The target is the putative transcription regulator with an HTH (helix-turn-helix) domain from Acidobacteriota, possibly one domain of a longer protein. Its site spans several helices and nearby loops, mixing nonpolar patches with many acidic side chains.

Target sequence: MEKMAVKAINKAAYGRLLLRTLPCLIETEEENGRVVAFLEKLDTRGDLTAEEEKLAELLTLLVRQFEDTHYQLGEASPVEALRAFMEFRSLRQRDLIPVFGASSVVSDVLNGKRSISKTHARKLAEFFHASISHFI

Starting 94-residue minibinder: SPSYIKILRKHRPQNAFIKIAVQGYRILKSMEEISKKLGKKNPEIEEFKKKIKEFAERLIELIKEDDSEEFKKVKEELEKTLEEAKELLEKLKQ

Here is the predicted structure of the unmutated complex.
């Protein structure tokens, strides 16, 4: 795949893919579901052409934009997401010490004195089985 | 190449959960603020707090069980509960 390093696709083949898929900004849940289903078929099949990979990247961007605008947390910060998880899983600050290492670090994060590092965000995502994006 | 679809698919129910969980958390905070102003616990507020937590805990279980149909039903019940809680809070604010 080194020869297909983003700069060399077959325009006619890509054009045929565009005609079959007609990518547009996604405006409805139903439309989003169809695009996701198409991407799932590509993922299951594997062995994608460079043109299919480029289309999949485009469609993934469109799906992410729809889902971010439709399912966004609004004004919620990473700390607010963390506090929401703690509330509904009945977790205390002590329960987060395995993630953050020390109770003072947990307290500093929850009180906004320290931002959540990328390392801690990854551990939180694993701890909660959730997207790391909620914590960064 | 990494499978963006596996990432999106694995995280979609968690994204739906965290969105409603943040809404629930904000309502719980508002209920705490009003309880402070009232100077005592309000039985209706406490009942809503219990319902909200129970539904959210159920959603967490349903994500682990990968039961999307029941997840949608319970999420709708939580949304209804949150709307009713908002109405109570508005009445208590005058």
């Amino acid at each position: 795949m080194e020869k297909m390093a983003v700069k060399a696709i077959n325009k006619a083949a890509y054009g045929r893919l565009l005609l079959r898929t007609l990518p547009c900004l996604i405006e409805t849940e139903e439309e989003n579901g169809r695009v996701v289903a198409f991407l799932e078929k590509l993922d299951t099949r594997g062995d994608l052409t460079a043109e299919e990979e480029k289309l999949a990247e485009l469609l993934t961007l469109l799906v992410r934009q729809f889902e971010d605008t439709h399912y966004q947390l609004g004004e919620a910060s990473p700390v607010e997401a963390l506090r929401a998880f703690m509330e509904f899983r009945s977790l205390r600050q002590r329960d987060l010490i395995p993630v953050f290492g020390a109770s003072s670090v947990v307290s500093d994060v929850l009180n906004g004195k320290r931002s959540i590092s990328k390392t801690h965000a990854r551990k939180l995502a694993e701890f909660f089985h959730a997207s790391i994006s909620h914590f960064i | 190449s990494p499978s963006y679809i596996k990432i999106l698919r694995k995280h979609r129910p968690q994204n739906a959960f965290i969105k409603i969980a943040v809404q629930g958390y904000r309502i719980l905070k508002s209920m705490e603020e009003i309880s402070k102003k009232l100077g005592k616990k309000n039985p209706e507020i406490e009942e809503f707090k219990k319902k909200i937590k129970e539904f959210a805990e159920r959603l967490i279980e349903l994500i682990k069980e990968d039961d999307s149909e029941e997840f949608k039903k319970v999420k709708e019940e939580l949304e209804k509960t949150l709307e009713e809680a908002k109405e109570l809070l508005e009445k208590l604010k005058q």

Every structure and binding outcome here is computed, and none is measured. Each step makes substitutions in the working design, the best binder so far.

## Step 1

Q: What follows from R to K at position 9, F to N at 17, I to H at 18 and A to S at 56? R9 pairs with target E40; the others touch target F85 or F88.

A: Predicted affinity decreases, with no reliable pose. Polar groups may suit the aromatic patch poorly, but no substitution is isolated.

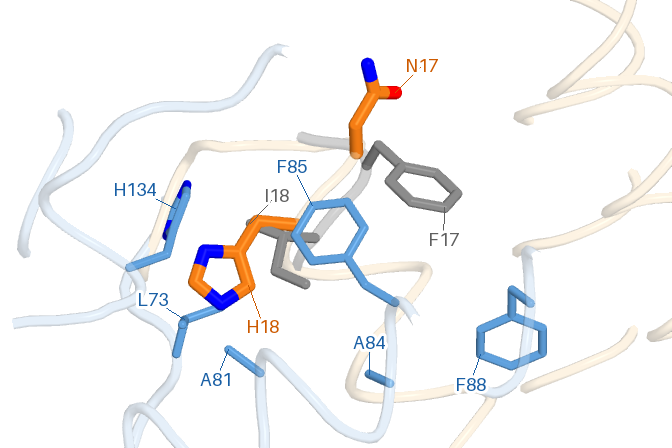
Positions 18 (I to H) and 17 (F to N) near target F85, F88 and H134, with old side chains gray, new ones orange and target residues blue. Only one of the repeated predictions is pictured each time, with dashes for its possible hydrogen bonds; the description keeps to bonds found in a majority of the models.

## Step 2

Q: Binder R12, N15, V22 and L28 touch target E67, H134, A76 and F88, respectively. What about R to Y at position 12, N to Q at 15, V to E at 22 and L to Y at 28?

A: Computed binding drops sharply, and placement becomes uncertain. Losing a salt bridge and putting an acid near target E80 may both contribute.

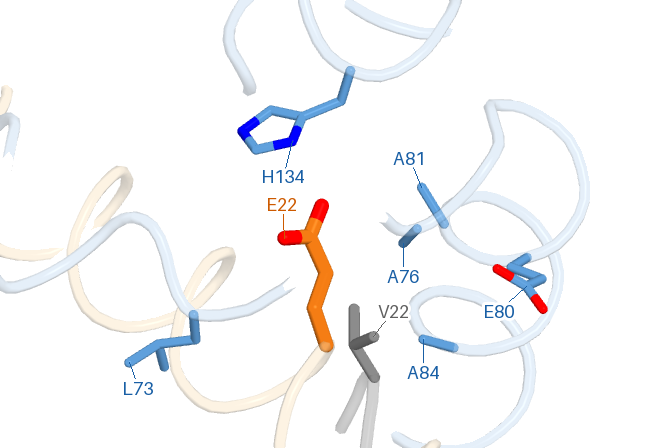
V to E at position 22, near target A76 and E80.

## Step 3

Q: Binder Y25 lies against target E80, R83, A84 and E87. What does Y to R at position 25 do?

A: Predicted affinity holds about steady. Arginine contacts target R83, A84 and F88; its packing may offset repulsion from R83.

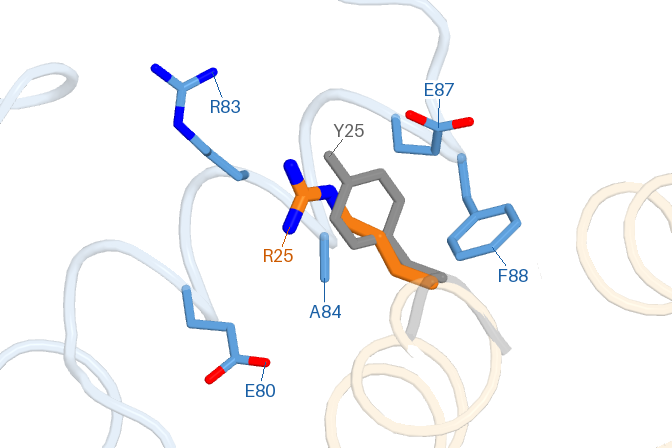
Y to R at position 25, near target R83, A84 and F88.

## Step 4

Q: Binder I5 touches target L39 and D43, R9 pairs with E40, A21 meets F88, and E57 grazes it. How do I to F at position 5, R to T at 9, A to D at 21 and E to I at 57 fare?

A: They are expected to hurt, and no dependable pose emerges. Aspartate against an aromatic ring is one plausible cost.

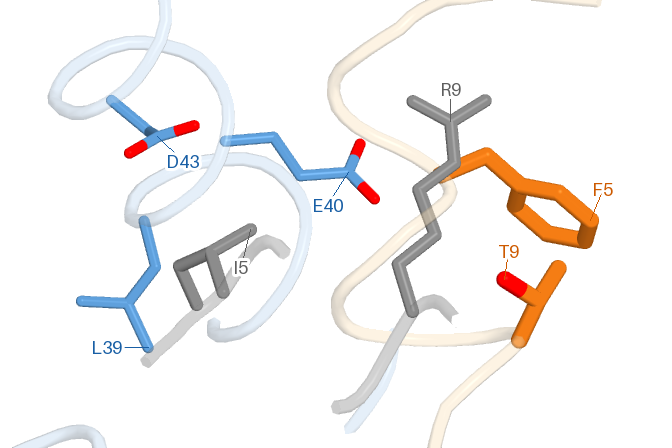
Positions 5 (I to F) and 9 (R to T), near target L39, E40 and D43.

## Step 5

Q: Binder V22 rests on target A76 and E80. What happens with V to K at position 22?

A: This is predicted to destabilize the complex greatly, leaving no trustworthy pose. Valine's compact, nonpolar shape probably matters more than a possible charge pair with E80.

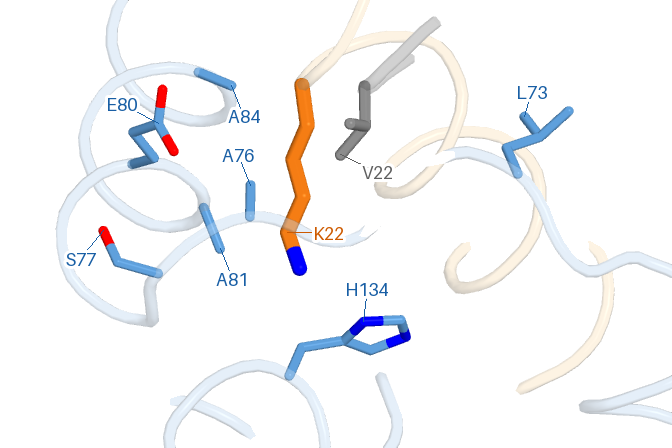
V to K at position 22, near target A76 and E80.

## Step 6

Q: Consider S to K at positions 1 and 3, K to T at 19 and Y to H at 25. The old residues touch target E53 (faintly), D43, Y71 and the E80–E87 stretch, respectively. What results?

A: Computed binding hardly moves. The hydrogen bond to target D43 disappears, perhaps balanced by T19 touching target L73 and H25 hydrogen-bonding to target E87.

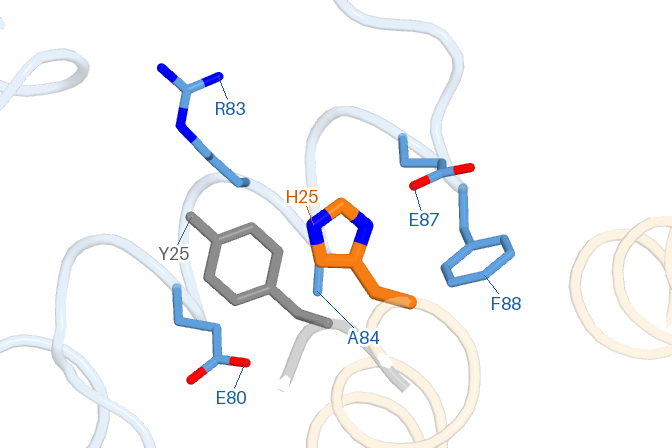
Y to H at position 25, near target A84 and E87.

## Step 7

Q: Binder Y25 still covers target E80, R83, A84 and E87. What about Y to K at position 25?

A: Predicted affinity decreases steeply, without a settled pose. Arginine is tolerated, so charge alone cannot explain this. Lysine may lack the flat surface that tyrosine, arginine and histidine share.

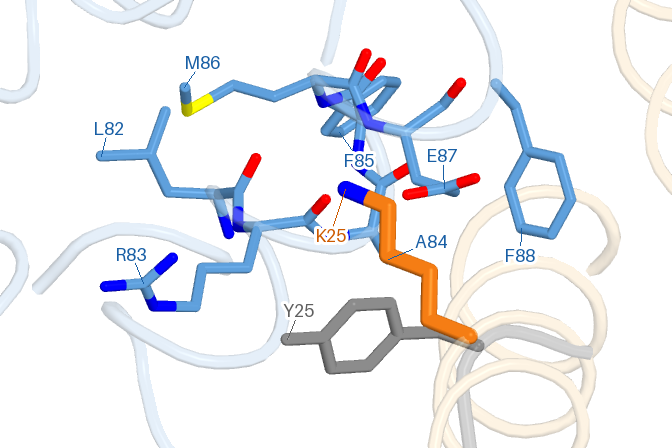
Y to K at position 25, near target R83, A84 and E87.

## Step 8

Q: Binder K6, L8, F17 and V22 contact target D43, V63, F85 and A76, respectively. What comes of K to R at position 6, L to M at 8, F to M at 17 and V to A at 22?

A: These are expected to hurt badly, and docking is uncertain. Even conservative substitutions may together loosen nonpolar packing.

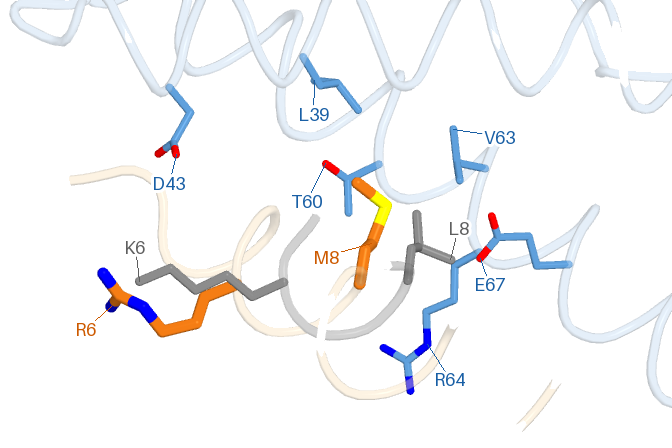
Positions 8 (L to M) and 6 (K to R), near target D43 and V63.

## Step 9

Q: Binder Q14 touches target H129, N15 bonds to H134, and V22 and Y25 meet E80. What follows Q to E at position 14, N to K at 15, V to R at 22 and Y to I at 25?

A: Computed binding goes far down, with no credible pose. The long, charged residue at 22 recalls step 5, though any of the four could contribute.

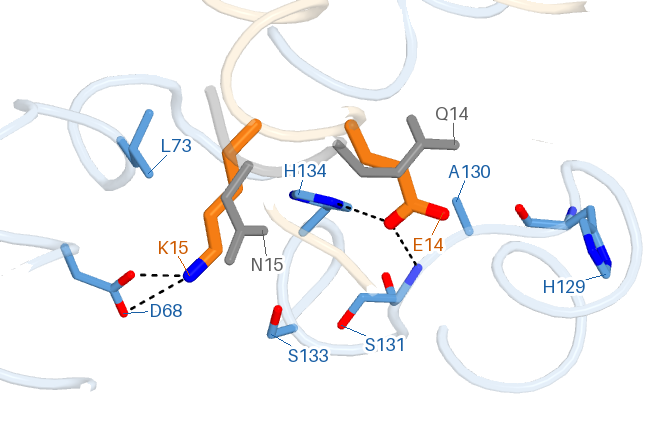
Positions 14 (Q to E) and 15 (N to K), near target H129 and H134.

## Step 10

Q: Binder L28 sits against target E87 and F88. What does L to E at position 28 do?

A: It is predicted to destabilize the complex severely, and the pose is unresolved. Glutamate likely removes nonpolar cover from F88 while repelling E87.

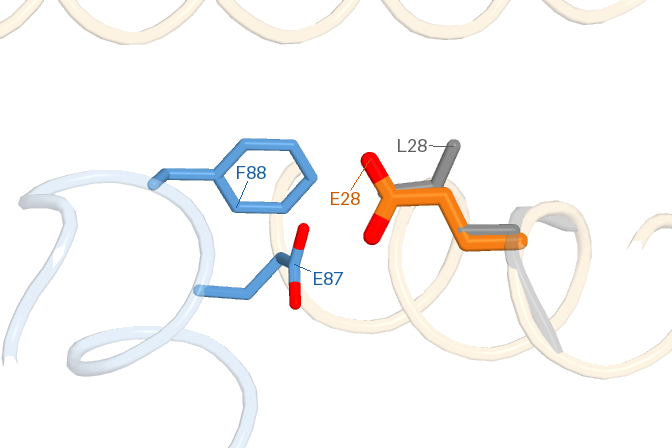
L to E at position 28, near target E87 and F88.

## Step 11

Q: Binder N15, I18, R26 and I60 engage target H134, F85, E80 and F88, respectively. What about N to L at position 15, I to V at 18, R to G at 26 and I to T at 60?

A: Predicted affinity decreases greatly, and no firm placement emerges. Losing a hydrogen bond and a salt bridge may contribute, as may helix-weakening glycine.

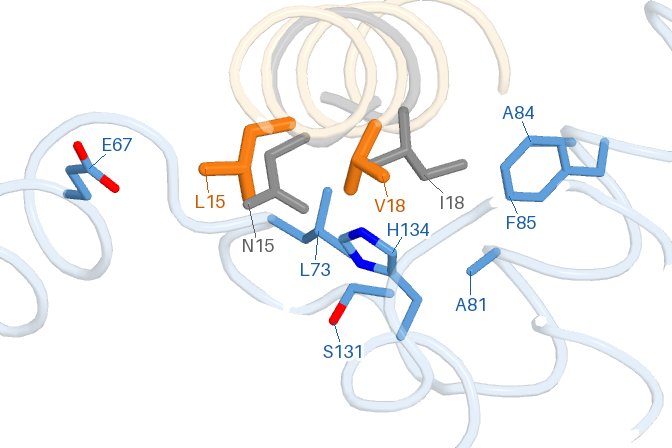
Positions 18 (I to V) and 15 (N to L), near target F85 and H134.

## Step 12

Q: Binder K6 touches target D43, while I52, A56 and, faintly, E57 touch F88. How do K to E at position 6, I to V at 52, A to L at 56 and E to D at 57 fare?

A: Computed binding is essentially unchanged. V52 and L56 still cover target F88, suggesting some freedom in nonpolar size.

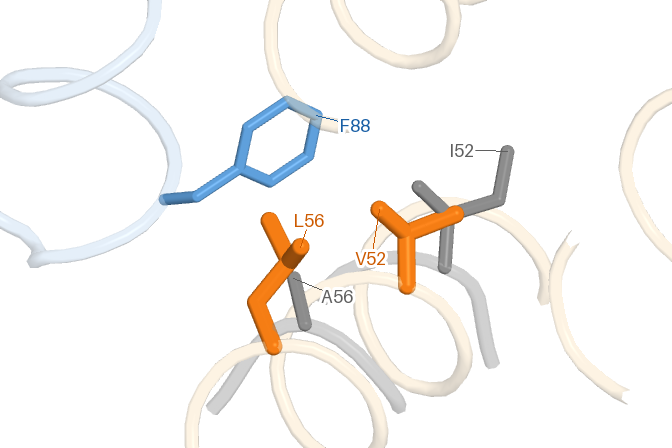
Positions 52 (I to V) and 56 (A to L), near target F88.

## Step 13

Q: Binder K10 has no lasting target contact. What happens with K to L at position 10?

A: It is expected to help, and joins the working design. Leucine packs against target H129, and binder I7 gains contact with target T60. Added nonpolar surface may settle the first helix.

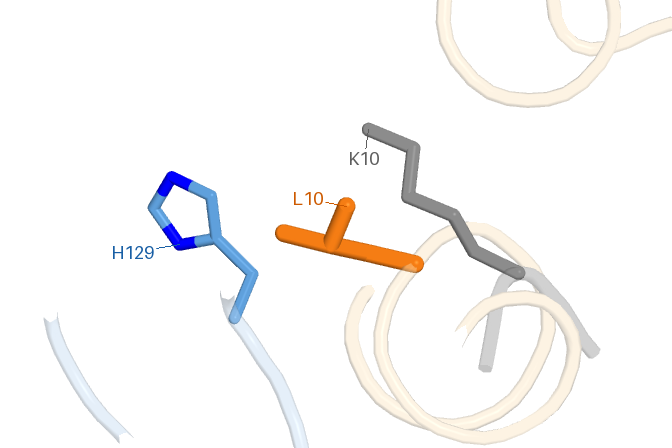
K to L at position 10, near target H129.

## Step 14

Q: Binder N15 bonds to target S131 and H134, I18 touches A81, F85 and H134, and P13 and M31 lack steady contacts. What follows P to S at position 13, N to H at 15, I to A at 18 and M to F at 31?

A: Predicted affinity increases, and all four carry forward. H15 hydrogen-bonds to target D68 and H134 and touches Y71, while A18 meets L73, F85 and H134. Histidine's wider network may help, though its share is untested.

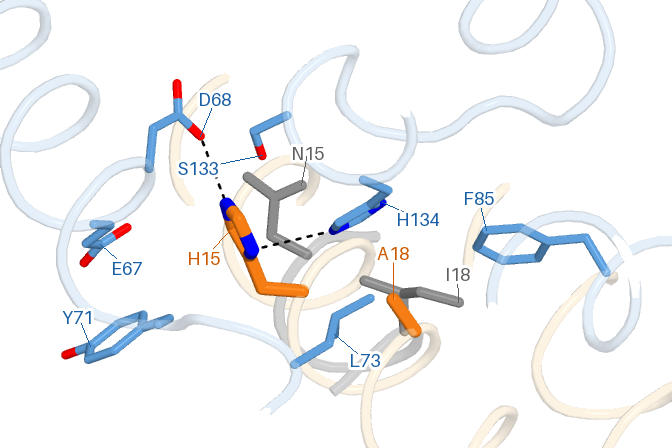
Positions 15 (N to H) and 18 (I to A), near target D68, F85 and H134.

## Step 15

Q: Binder K64 grazes target H129; binder K6, F55 and E87 lack steady contacts. What about K to A at position 6, F to Y at 55, K to E at 64 and E to K at 87?

A: Computed binding goes up, and the working design keeps all four. E64 forms a salt bridge with target R89, a plausible but unisolated contributor.

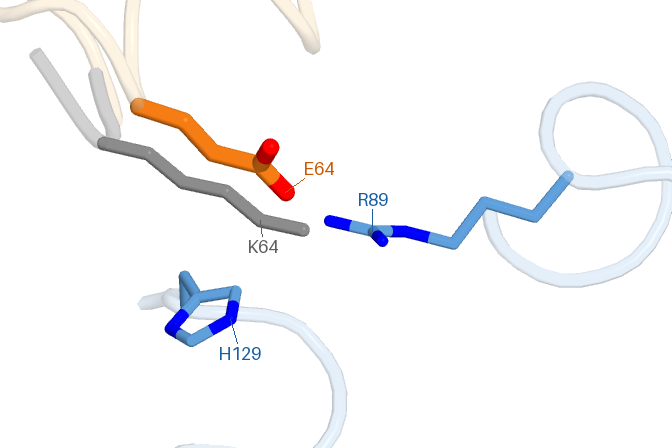
K to E at position 64, near target R89 and H129.

## Step 16

Q: Binder S1 bonds to target E53, L8 touches T60 and V63, H11 meets R64 and D68, and I60 covers F88 and R89. What comes of S to Y at position 1, L to Q at 8, H to D at 11 and I to W at 60?

A: Together they are predicted to destabilize the complex strongly. D11 pairs with target R64, but the substituted positions lose target E53, V63, D68 and F88, which probably outweighs that gain.

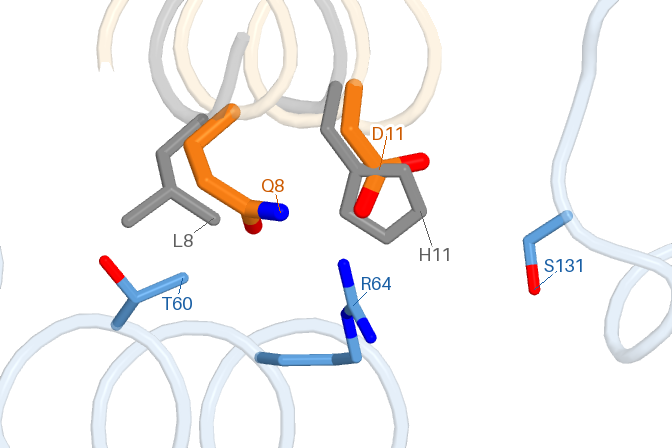
Positions 8 (L to Q) and 11 (H to D), near target T60 and R64.

## Step 17

Q: Binder E64 pairs with target R89. What does E to D at position 64 do?

A: Predicted affinity stays about level, so E64 remains. The shorter aspartate hydrogen-bonds to target H129 instead, suggesting the salt bridge is replaceable.

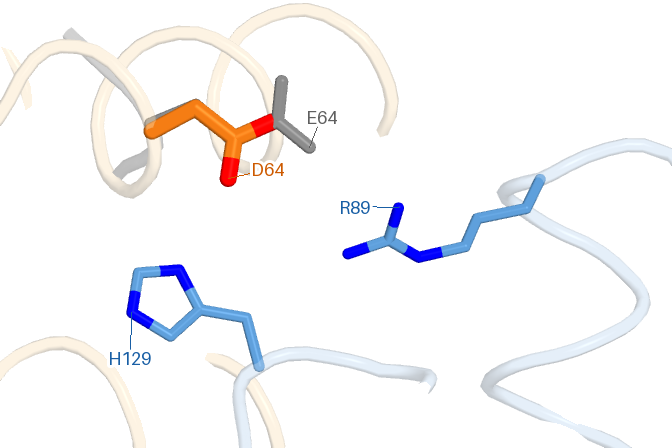
E to D at position 64, near target R89 and H129.

## What the target wants

The best design combines steps 13, 14 and 15, and its predicted binding far exceeds the starting design's.

Final sequence: SPSYIAILRLHRSQHAFAKIAVQGYRILKSFEEISKKLGKKNPEIEEFKKKIKEYAERLIELIEEDDSEEFKKVKEELEKTLEEAKKLLEKLKQ

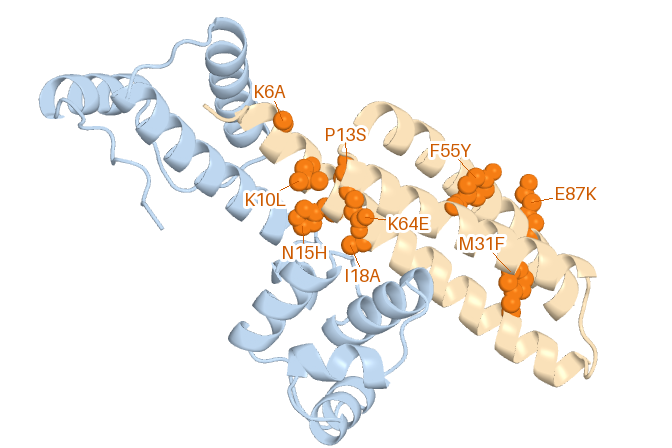
The final complex, with the target pale blue, the binder pale orange and substituted side chains as orange spheres.

The predictions favor nonpolar binder residues at 5 and 8 against target L39 and V63, and at 17, 18, 21, 28, 52, 56 and 60 around target F85 and F88. They favor valine at 22, a flat side chain at 25, and leucine at 10, although its contact with target H129 does not persist.

Around this packing, the preferred design has H11 and H15 hydrogen-bonding to target D68, and R12, R26, K53 and E64 pairing with target E67, E80, E87 and R89, respectively. The clearest substitutions to avoid are lysine at 22 or 25 and glutamate at 28, each predicted to weaken binding greatly on its own.